The target, a four helix bundle protein from Campylobacterota: MYENLPIFRKAMQLNVTIEEAVRGFSRYHKYSIGMELRQKARAVIYAIYKVYFATDKEQALGALRDCAEELKIIIYLAQELKALRDFKQFELVSQMARELARQSQGWLRSQSSHPSRQG

The starting design, a 69-residue minibinder: ELDVEIDKGMSEENILDYIHQYAGMGESEEEELEIGEEVYEQLLEQAEDEEMAEKIREAFEKFKAKVLA

Structure prediction before any mutation:
Amino acid sequence: MYENLPIFRKAMQLNVTIEEAVRGFSRYHKYSIGMELRQKARAVIYAIYKVYFATDKEQALGALRDCAEELKIIIYLAQELKALRDFKQFELVSQMARELARQSQGWLRSQSSHPSRQG
Amino acid sequence: ELDVEIDKGMSEENILDYIHQYAGMGESEEEELEIGEEVYEQLLEQAEDEEMAEKIREAFEKFKAKVLA
Repeated sequence: MYENLPIFRKAMQLNVTIEEAVRGFSRYHKYSIGMELRQKARAVIYAIYKVYFATDKEQALGALRDCAEELKIIIYLAQELKALRDFKQFELVSQMARELARQSQGWLRSQSSHPSRQG
Repeated sequence: ELDVEIDKGMSEENILDYIHQYAGMGESEEEELEIGEEVYEQLLEQAEDEEMAEKIREAFEKFKAKVLA
């Protein structure tokens, strides 16, 4: 079941950690970059669900990878905007997102004869 | 650290995907192989019969081939 997938567990942990981080944002940042963070983090979970049920897993995994890469960018932006001010919290969230992105790349490798798929 | 849990219904392909997802956490080819081997060993410990153990062994051989390719 998709709930037991390692990447799903990572995505869920990341979502919880992001929710905790956004709770500490200023009001302005909660409803700007914070909203984008939460929405993208949830989109990753939905993308994993879609891969699990996909007939063409390679295409669905490409979409998941792109979503994970975008999440990494938004996390970096949150740090640059000083919305995510706790460096240890930034380091944790950034590491989890990087790991999730690499998990998606590993999963894509398992499904492809060659890694020429565009995101 | 790794919460590896075998599912009795897993095909060889499901096991391969499972190993790749954990191994993807590695930041280098060496780390990917190291994590993949740890997952493999834990799955093998949980195998109930030789049929499942063979699926796990074959999945791990394919995993190594793909990472080293």

The site joins two stretches of the target: P6, I7 and R9 near the N-terminus, and a helical face running from E99 to Q111. The binder lays its first helix across both, while its N-terminal loop reaches target R9, its second helix R109, and its third helix R109, S110 and S112.

Every structure and every verdict on binding here comes from computation, and none from measurement. Each round makes substitutions in the parent, the best binder so far, and compares the variant with it.

## Round 1: positions 26 and 66

With G26->E and K66->Y, the predicted hold on the target is looser than the parent's. Loop residue G26 offers a backbone hydrogen bond to target R102. K66, in helix 3, lies against target R109 and S110 and hydrogen bonds to the S112 backbone. The variant cannot be placed reliably, so its contacts offer no explanation, and the starting design remains the parent.

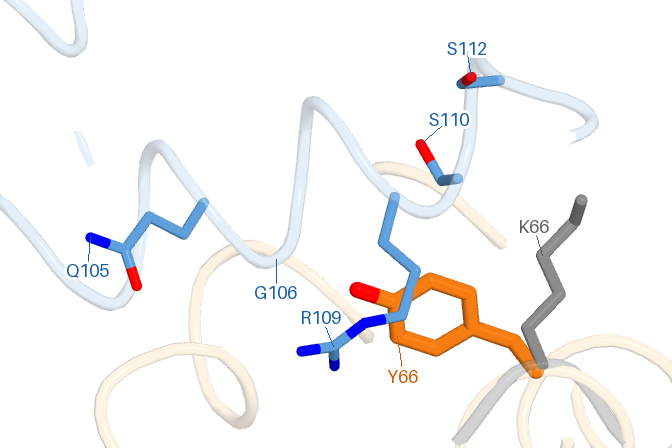
K66->Y laid onto the parent's pose near target R109, S110 and S112, with the old side chain gray, the new one orange and target residues blue. Only one of the repeated predictions is pictured each time, with dashes for its possible hydrogen bonds; the discussion ignores those that don't recur across predictions.

## Round 2: positions 13 and 62

E13->Q and K62->E bring an increase in predicted binding. In helix 1, E13 only grazes target Q111, whereas Q13 hydrogen bonds to the backbone of target S110. An amide can donate a hydrogen bond where a carboxylate cannot, which may explain the gain. Position 62, in helix 3, has no lasting contact either way, and binder D7 gains a bond to the target's M1 backbone. Both substitutions are carried forward.

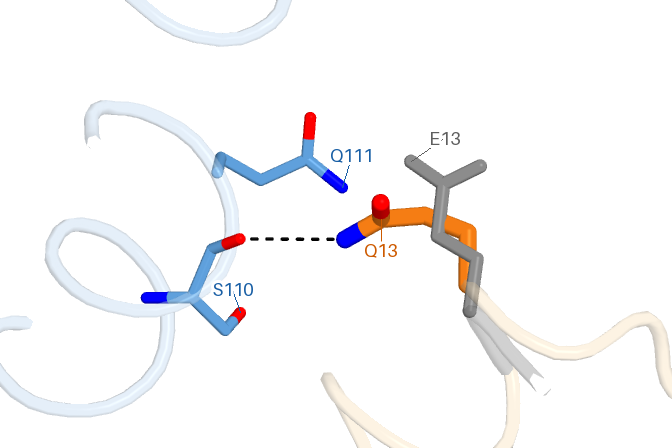
E13->Q beside target S110 and Q111.

## Round 3: positions 3 and 21

Modeling suggests that D3->I and Q21->L cost the binder much of its affinity. Loop residue D3 forms a salt bridge and a backbone hydrogen bond with target R9. Q21, in helix 1, nestles against target P6, I7 and W107 and hydrogen bonds to the I7 backbone. No dependable pose emerges, but neither hydrocarbon side chain could supply the polar interactions of the one it replaces. Both are discarded.

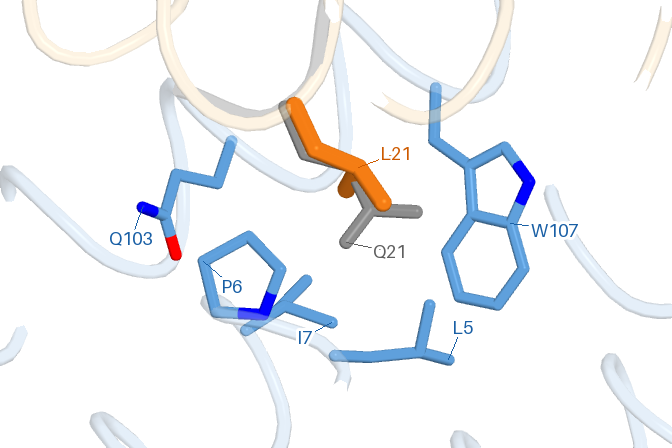
Q21->L among target P6, I7, Q103 and W107.

## Round 4: positions 5 and 25

For E5->N and M25->L, predicted binding is higher. Loop position 5 is marginal here, brushing target N4 before and R9 after. In helix 1, the parent's M25 rests on target Q103, while L25 covers both E99 and Q103. A branched leucine plausibly fits the aliphatic parts of those side chains better, although the two changes are not separated. This variant becomes the parent.

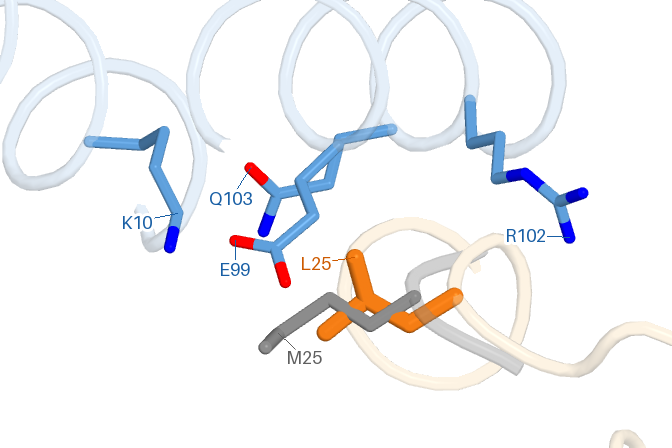
M25->L with target K10, E99, R102 and Q103.

## Round 5: positions 7 and 32

The computed effect of D7->N and E32->D is unfavorable. Loop residue D7 hydrogen bonds to target N4 and the M1 backbone, whereas N7 keeps only a faint contact with M1. In helix 2, D32 preserves the salt bridge to target R109 and adds one to R117. The lost bonds at position 7 therefore seem the likelier cause, and the parent stays.

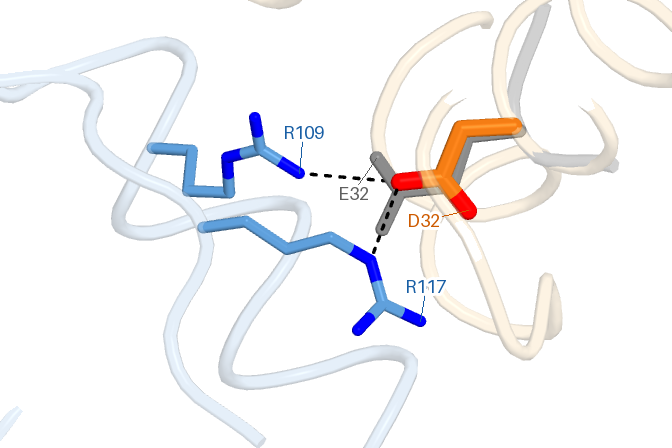
E32->D facing target R109 and R117.

## Round 6: positions 22 and 26

The binder bearing Y22->D and G26->A is predicted to underperform the parent. Position 22, in helix 1, still meets target P6, A26 keeps the backbone bond to target R102, and binder Q21 gains one to Q103. The contacts thus do not explain the loss. One possibility is that a small, charged aspartate covers proline less well than an aromatic ring does. Neither change is kept.

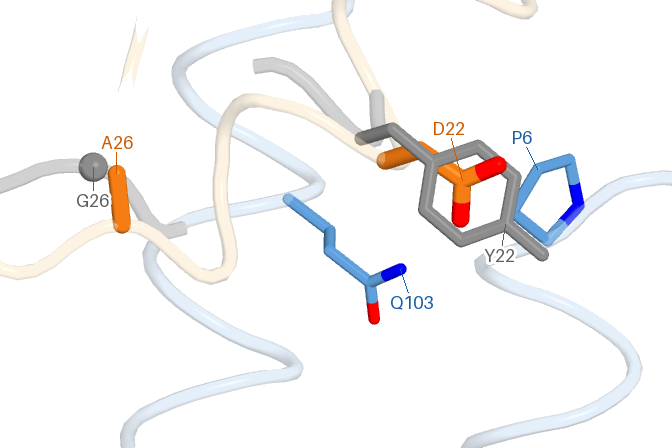
Y22->D and G26->A, with target P6 and Q103.

## Round 7: positions 7 and 66

With D7->T and K66->Y, the modeled grip is far looser. T7 gives up the hydrogen bonds to target M1 and N4. Y66 leans on target R109 and S113 but lacks lysine's bond to the S112 backbone. The binder shifts: its Q13 gains a bond to target R117, while its L16 leaves S110 and its H20 leaves R109. Weakening both ends of the interface may let it slide. The variant is dropped.

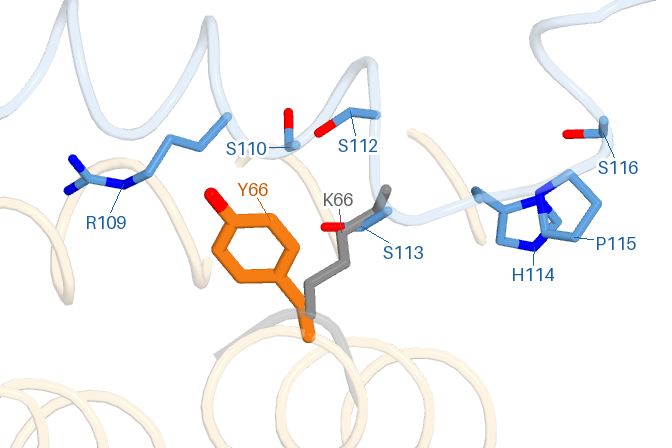
K66->Y near target R109, S110, S112 and S113.

## Round 8: positions 16 and 17

L16->N and D17->H produce a large decrease in predicted binding. In helix 1, L16 rests on target S110, and D17 hydrogen bonds to target W107, S110 and Q111. The variant has no trustworthy pose, but a bulkier, mostly neutral histidine is unlikely to reproduce the network around a compact carboxylate. The loss of leucine may also contribute. The parent is unchanged.

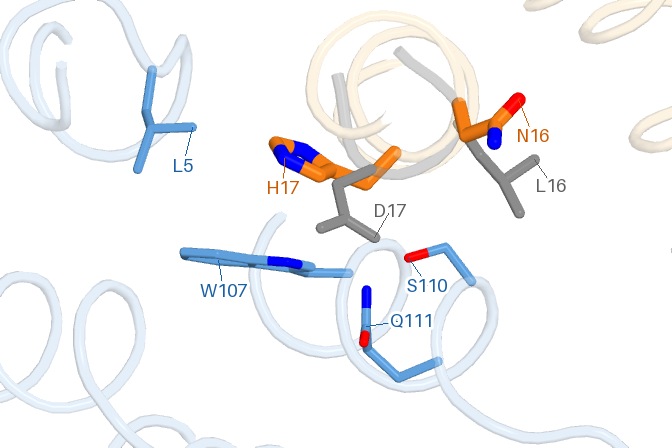
L16->N and D17->H by target L5, W107, S110 and Q111.

## Round 9: positions 22 and 32

Upon Y22->D and E32->D, the model suggests a steep loss of affinity. D22 again touches target P6, but this time D32 loses the salt bridge to target R109. Since D32 makes that bridge in round 5, the shorter acid appears able to reach, though less dependably than glutamate. Both substitutions have now appeared in two weaker variants, never alone, and neither is kept.

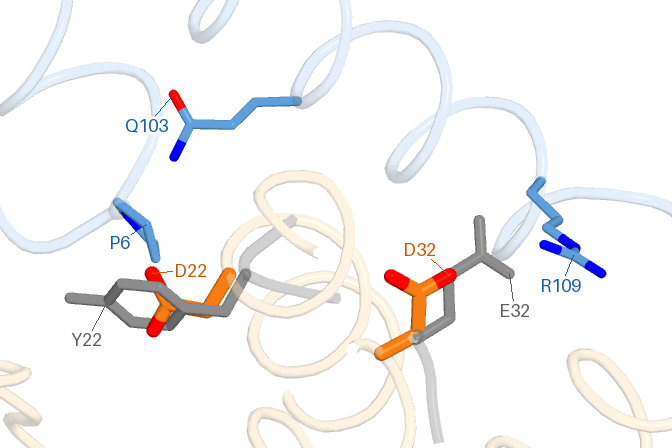
Y22->D and E32->D, with target P6, Q103 and R109.

## Round 10: positions 3 and 65

For D3->N and A65->Y, computed binding is lower. N3 retains the backbone hydrogen bond to target R9 but, being neutral, forfeits the salt bridge. In helix 3, Y65 reaches target H114, where alanine has no stable contact. The new contact does not rescue the pair, which suggests that the charge at position 3 matters. The parent stands.

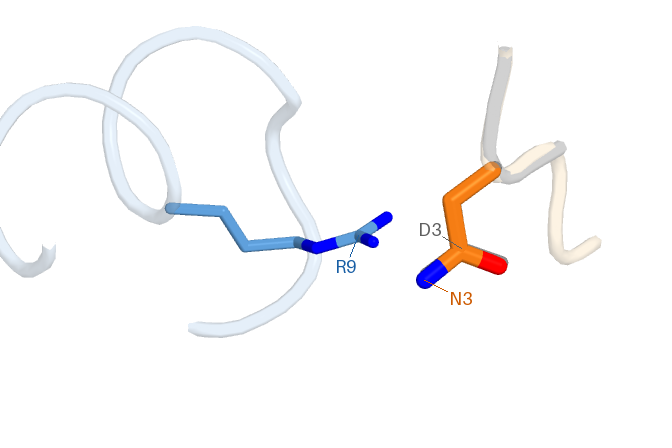
D3->N next to target R9.

## Round 11: positions 16 and 69

L16->N with A69->F is strongly unfavorable for predicted binding. N16 scarcely reaches target S110, and binder Q13 loses its bond to that residue's backbone. At the binder's C-terminus, A69 sits against target P115, but the larger phenylalanine only skims it. Leucine may help seat helix 1 so that Q13 can bond, though either change could be responsible. Both are set aside.

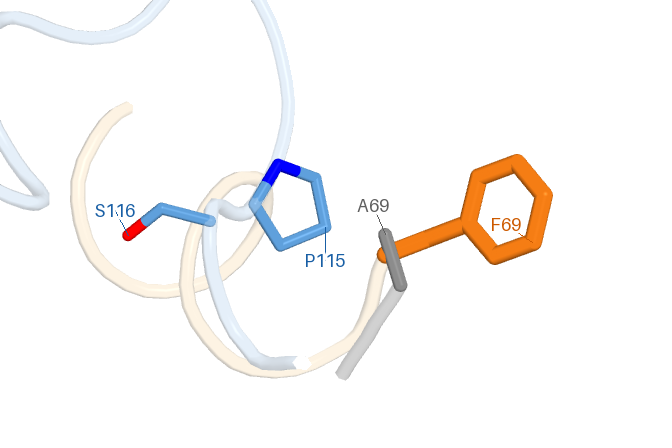
A69->F near target P115 and S116.

## Round 12: positions 13 and 69

The binder bearing Q13->M and A69->T falls far short of the parent in the prediction. M13 trades the hydrogen bond to target S110 for nonpolar contact with L5 and W107, and T69 hardly meets target P115. Binder K8 and E12 pick up contacts at the target's N-terminus, while binder D7, L16 and H20 each lose one. Methionine may be drawing helix 1 out of its seat. The parent is retained.

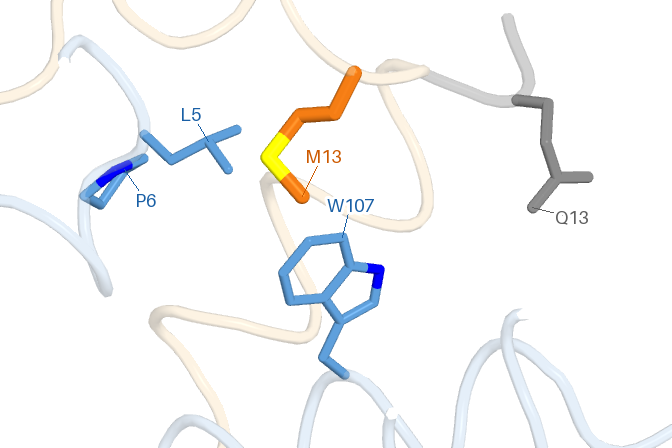
Q13->M with target L5, P6 and W107, the old binder laid onto the new pose.

## Round 13: positions 20 and 24

With H20->S and G24->A, both in helix 1, the predicted hold is firmer. H20 lies across target G106, R109 and S110, whereas S20 only brushes G106 and S110. A24 settles against target R102, which glycine hardly reaches, and binder D3 fits more closely against R9. Alanine adds a methyl group and generally stabilizes a helix better than glycine, so it may be the useful change. The pair is carried forward together.

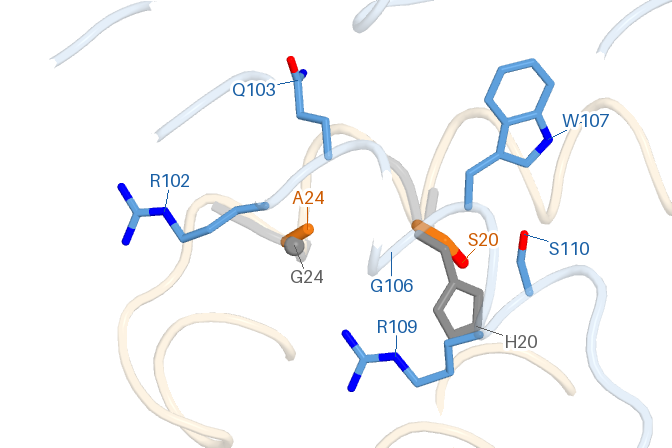
H20->S and G24->A along target R102, G106, R109 and S110.

## Round 14: positions 20 and 66

S20->M and K66->I leave predicted binding essentially unchanged. M20 restores contact with target G106, R109 and S110. I66 touches target S113 in place of lysine's contact with S110 and bond to S112, and binder D3 loses its close fit against R9. Either the effects cancel or both are small. In this setting lysine 66 is dispensable, but with no gain the parent stays.

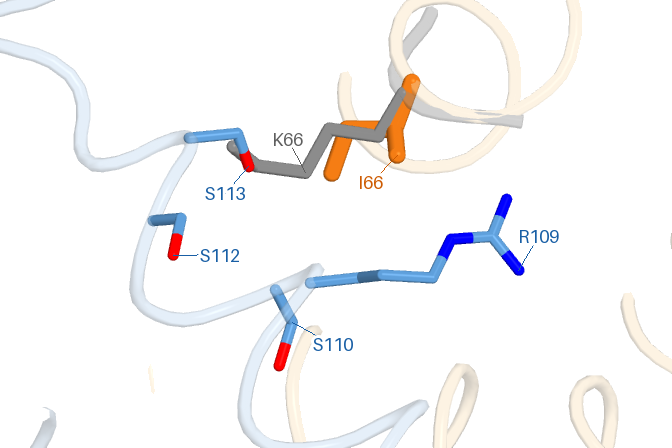
K66->I by target R109, S110, S112 and S113.

## Round 15: positions 16 and 18

Modeling indicates a large loss of affinity upon L16->D and Y18->N. In the parent's helix 1, L16 contacts target S110, and Y18 covers target N4 and P6. The variant binds in a different pose, with D16 against target P6 and N18 making no persistent contact. These two large side chains probably help fix the helix's orientation, and the variant is discarded.

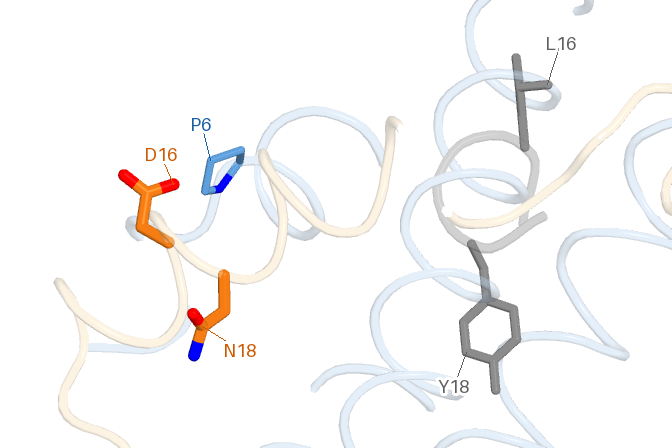
L16->D and Y18->N with target P6, the old binder laid onto the new pose.

## Round 16: positions 3 and 20

For D3->E and S20->M, predicted binding is steady. E3 keeps the salt bridge to target R9, though without aspartate's backbone bond and close fit. M20 again spreads over target G106, R109 and S110. Extra contact at position 20 has now twice come without a net gain, a reminder that touching more of the target need not help. The parent is kept.

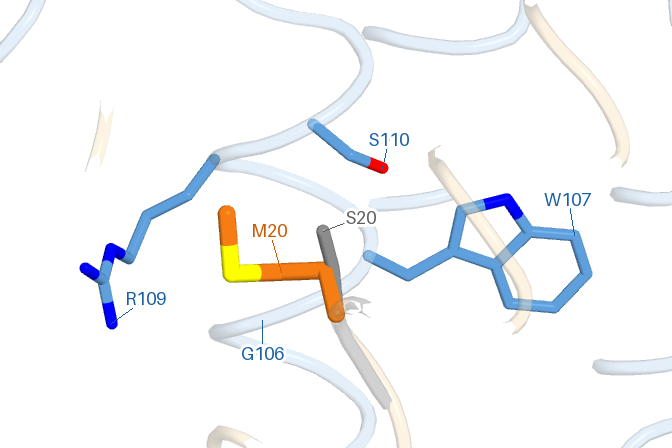
S20->M over target G106, W107, R109 and S110.

## Round 17: positions 3 and 12

The computed effect of D3->E and E12->R is neutral. Here E3 makes both the salt bridge and the backbone hydrogen bond to target R9. Position 12, in helix 1, has no lasting contact with either charge. Set beside the weaker variants carrying isoleucine or asparagine, this suggests that charge matters more than length at position 3. Neither substitution is adopted.

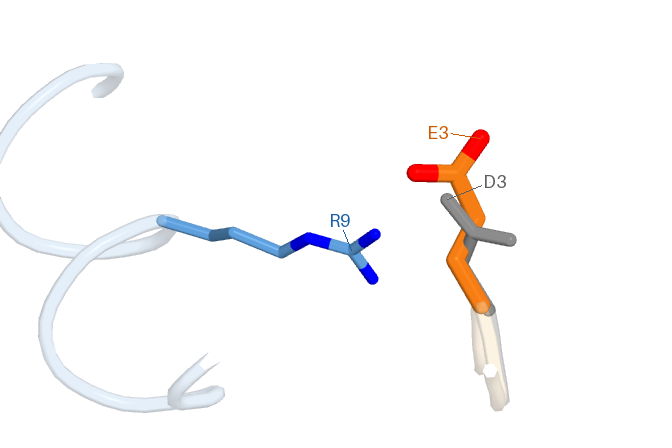
D3->E opposite target R9.

## Round 18: positions 17 and 25

The binder bearing D17->E and L25->E is expected to perform far worse than the parent. E17 still hydrogen bonds to target W107 and Q111 but misses S110. E25 gains a salt bridge to target K10 and a bond to Q103, yet puts a negative charge beside target E99. Binder E27 also loses its bridge to R102, and binder K66 its bond to S112. Repulsion and an overlong acid at 17 may both contribute, and the variant is dropped.

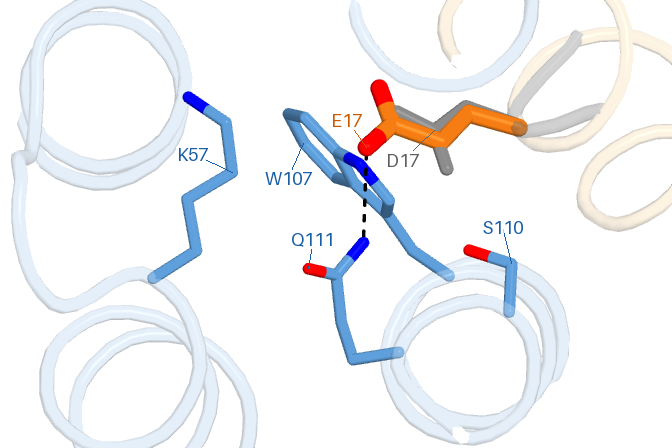
D17->E among target W107, S110 and Q111.

## Round 19: positions 13 and 20

With Q13->S and S20->Y, the modeled hold is looser. The short S13 loses the bond to the target's S110 backbone and merely grazes Q111. Y20 covers target G106, R109 and S110, while binder E27 parts from R102 and binder K66 from S110. The missing bond fits the earlier results at position 13, although tyrosine's bulk may also matter. The parent remains.

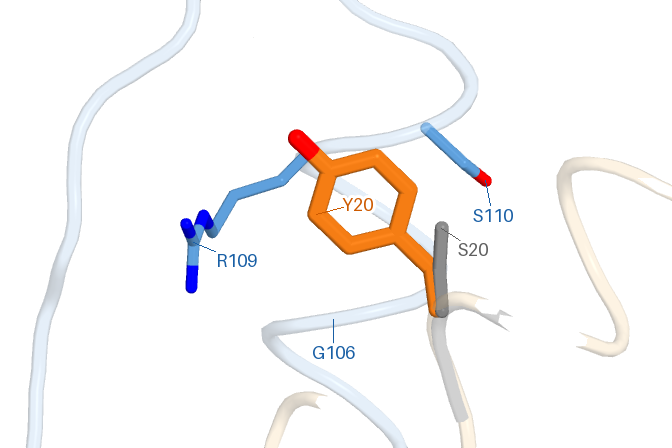
Q13->S is not drawn in this close-up of S20->Y against target G106, R109 and S110.

## What the target wants

The best design is the one from round 13, carrying E5->N, E13->Q, H20->S, G24->A, M25->L and K62->E. It has a confidently modeled interface and is predicted to bind far better than the start.

Its sequence: ELDVNIDKGMSEQNILDYISQYAALGESEEEELEIGEEVYEQLLEQAEDEEMAEKIREAFEEFKAKVLA

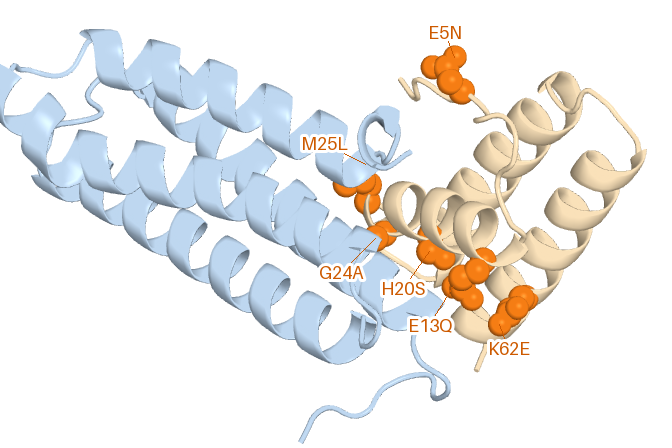
The whole final complex, with the target pale blue, the binder pale orange and side chains that differ from the start as orange spheres.

Because substitutions always come in pairs, preferences at single positions are inferences. The predictions favor an interface carried by helix 1, with polar groups of the right reach: Q13 for the target's S110 backbone, D17 for W107, S110 and Q111, and Q21 for the I7 backbone. Around these they favor nonpolar surface, with L16 on target S110, Y18 and Y22 on P6, A24 on R102, and L25 on E99 and Q103. Serine or methionine serves at position 20.

At the edges, the predictions favor acids facing the target's arginines: aspartate or glutamate at 3 for R9, E27 for R102, and E32 for R109. They also favor D7 for the target's N-terminus and a small A69 against P115. They disfavor small polar residues at 16, 18 and 22, an acid at 25 beside target E99, tyrosine at 66, and trading the hydrogen bonds of 13, 17 or 21 for bulk.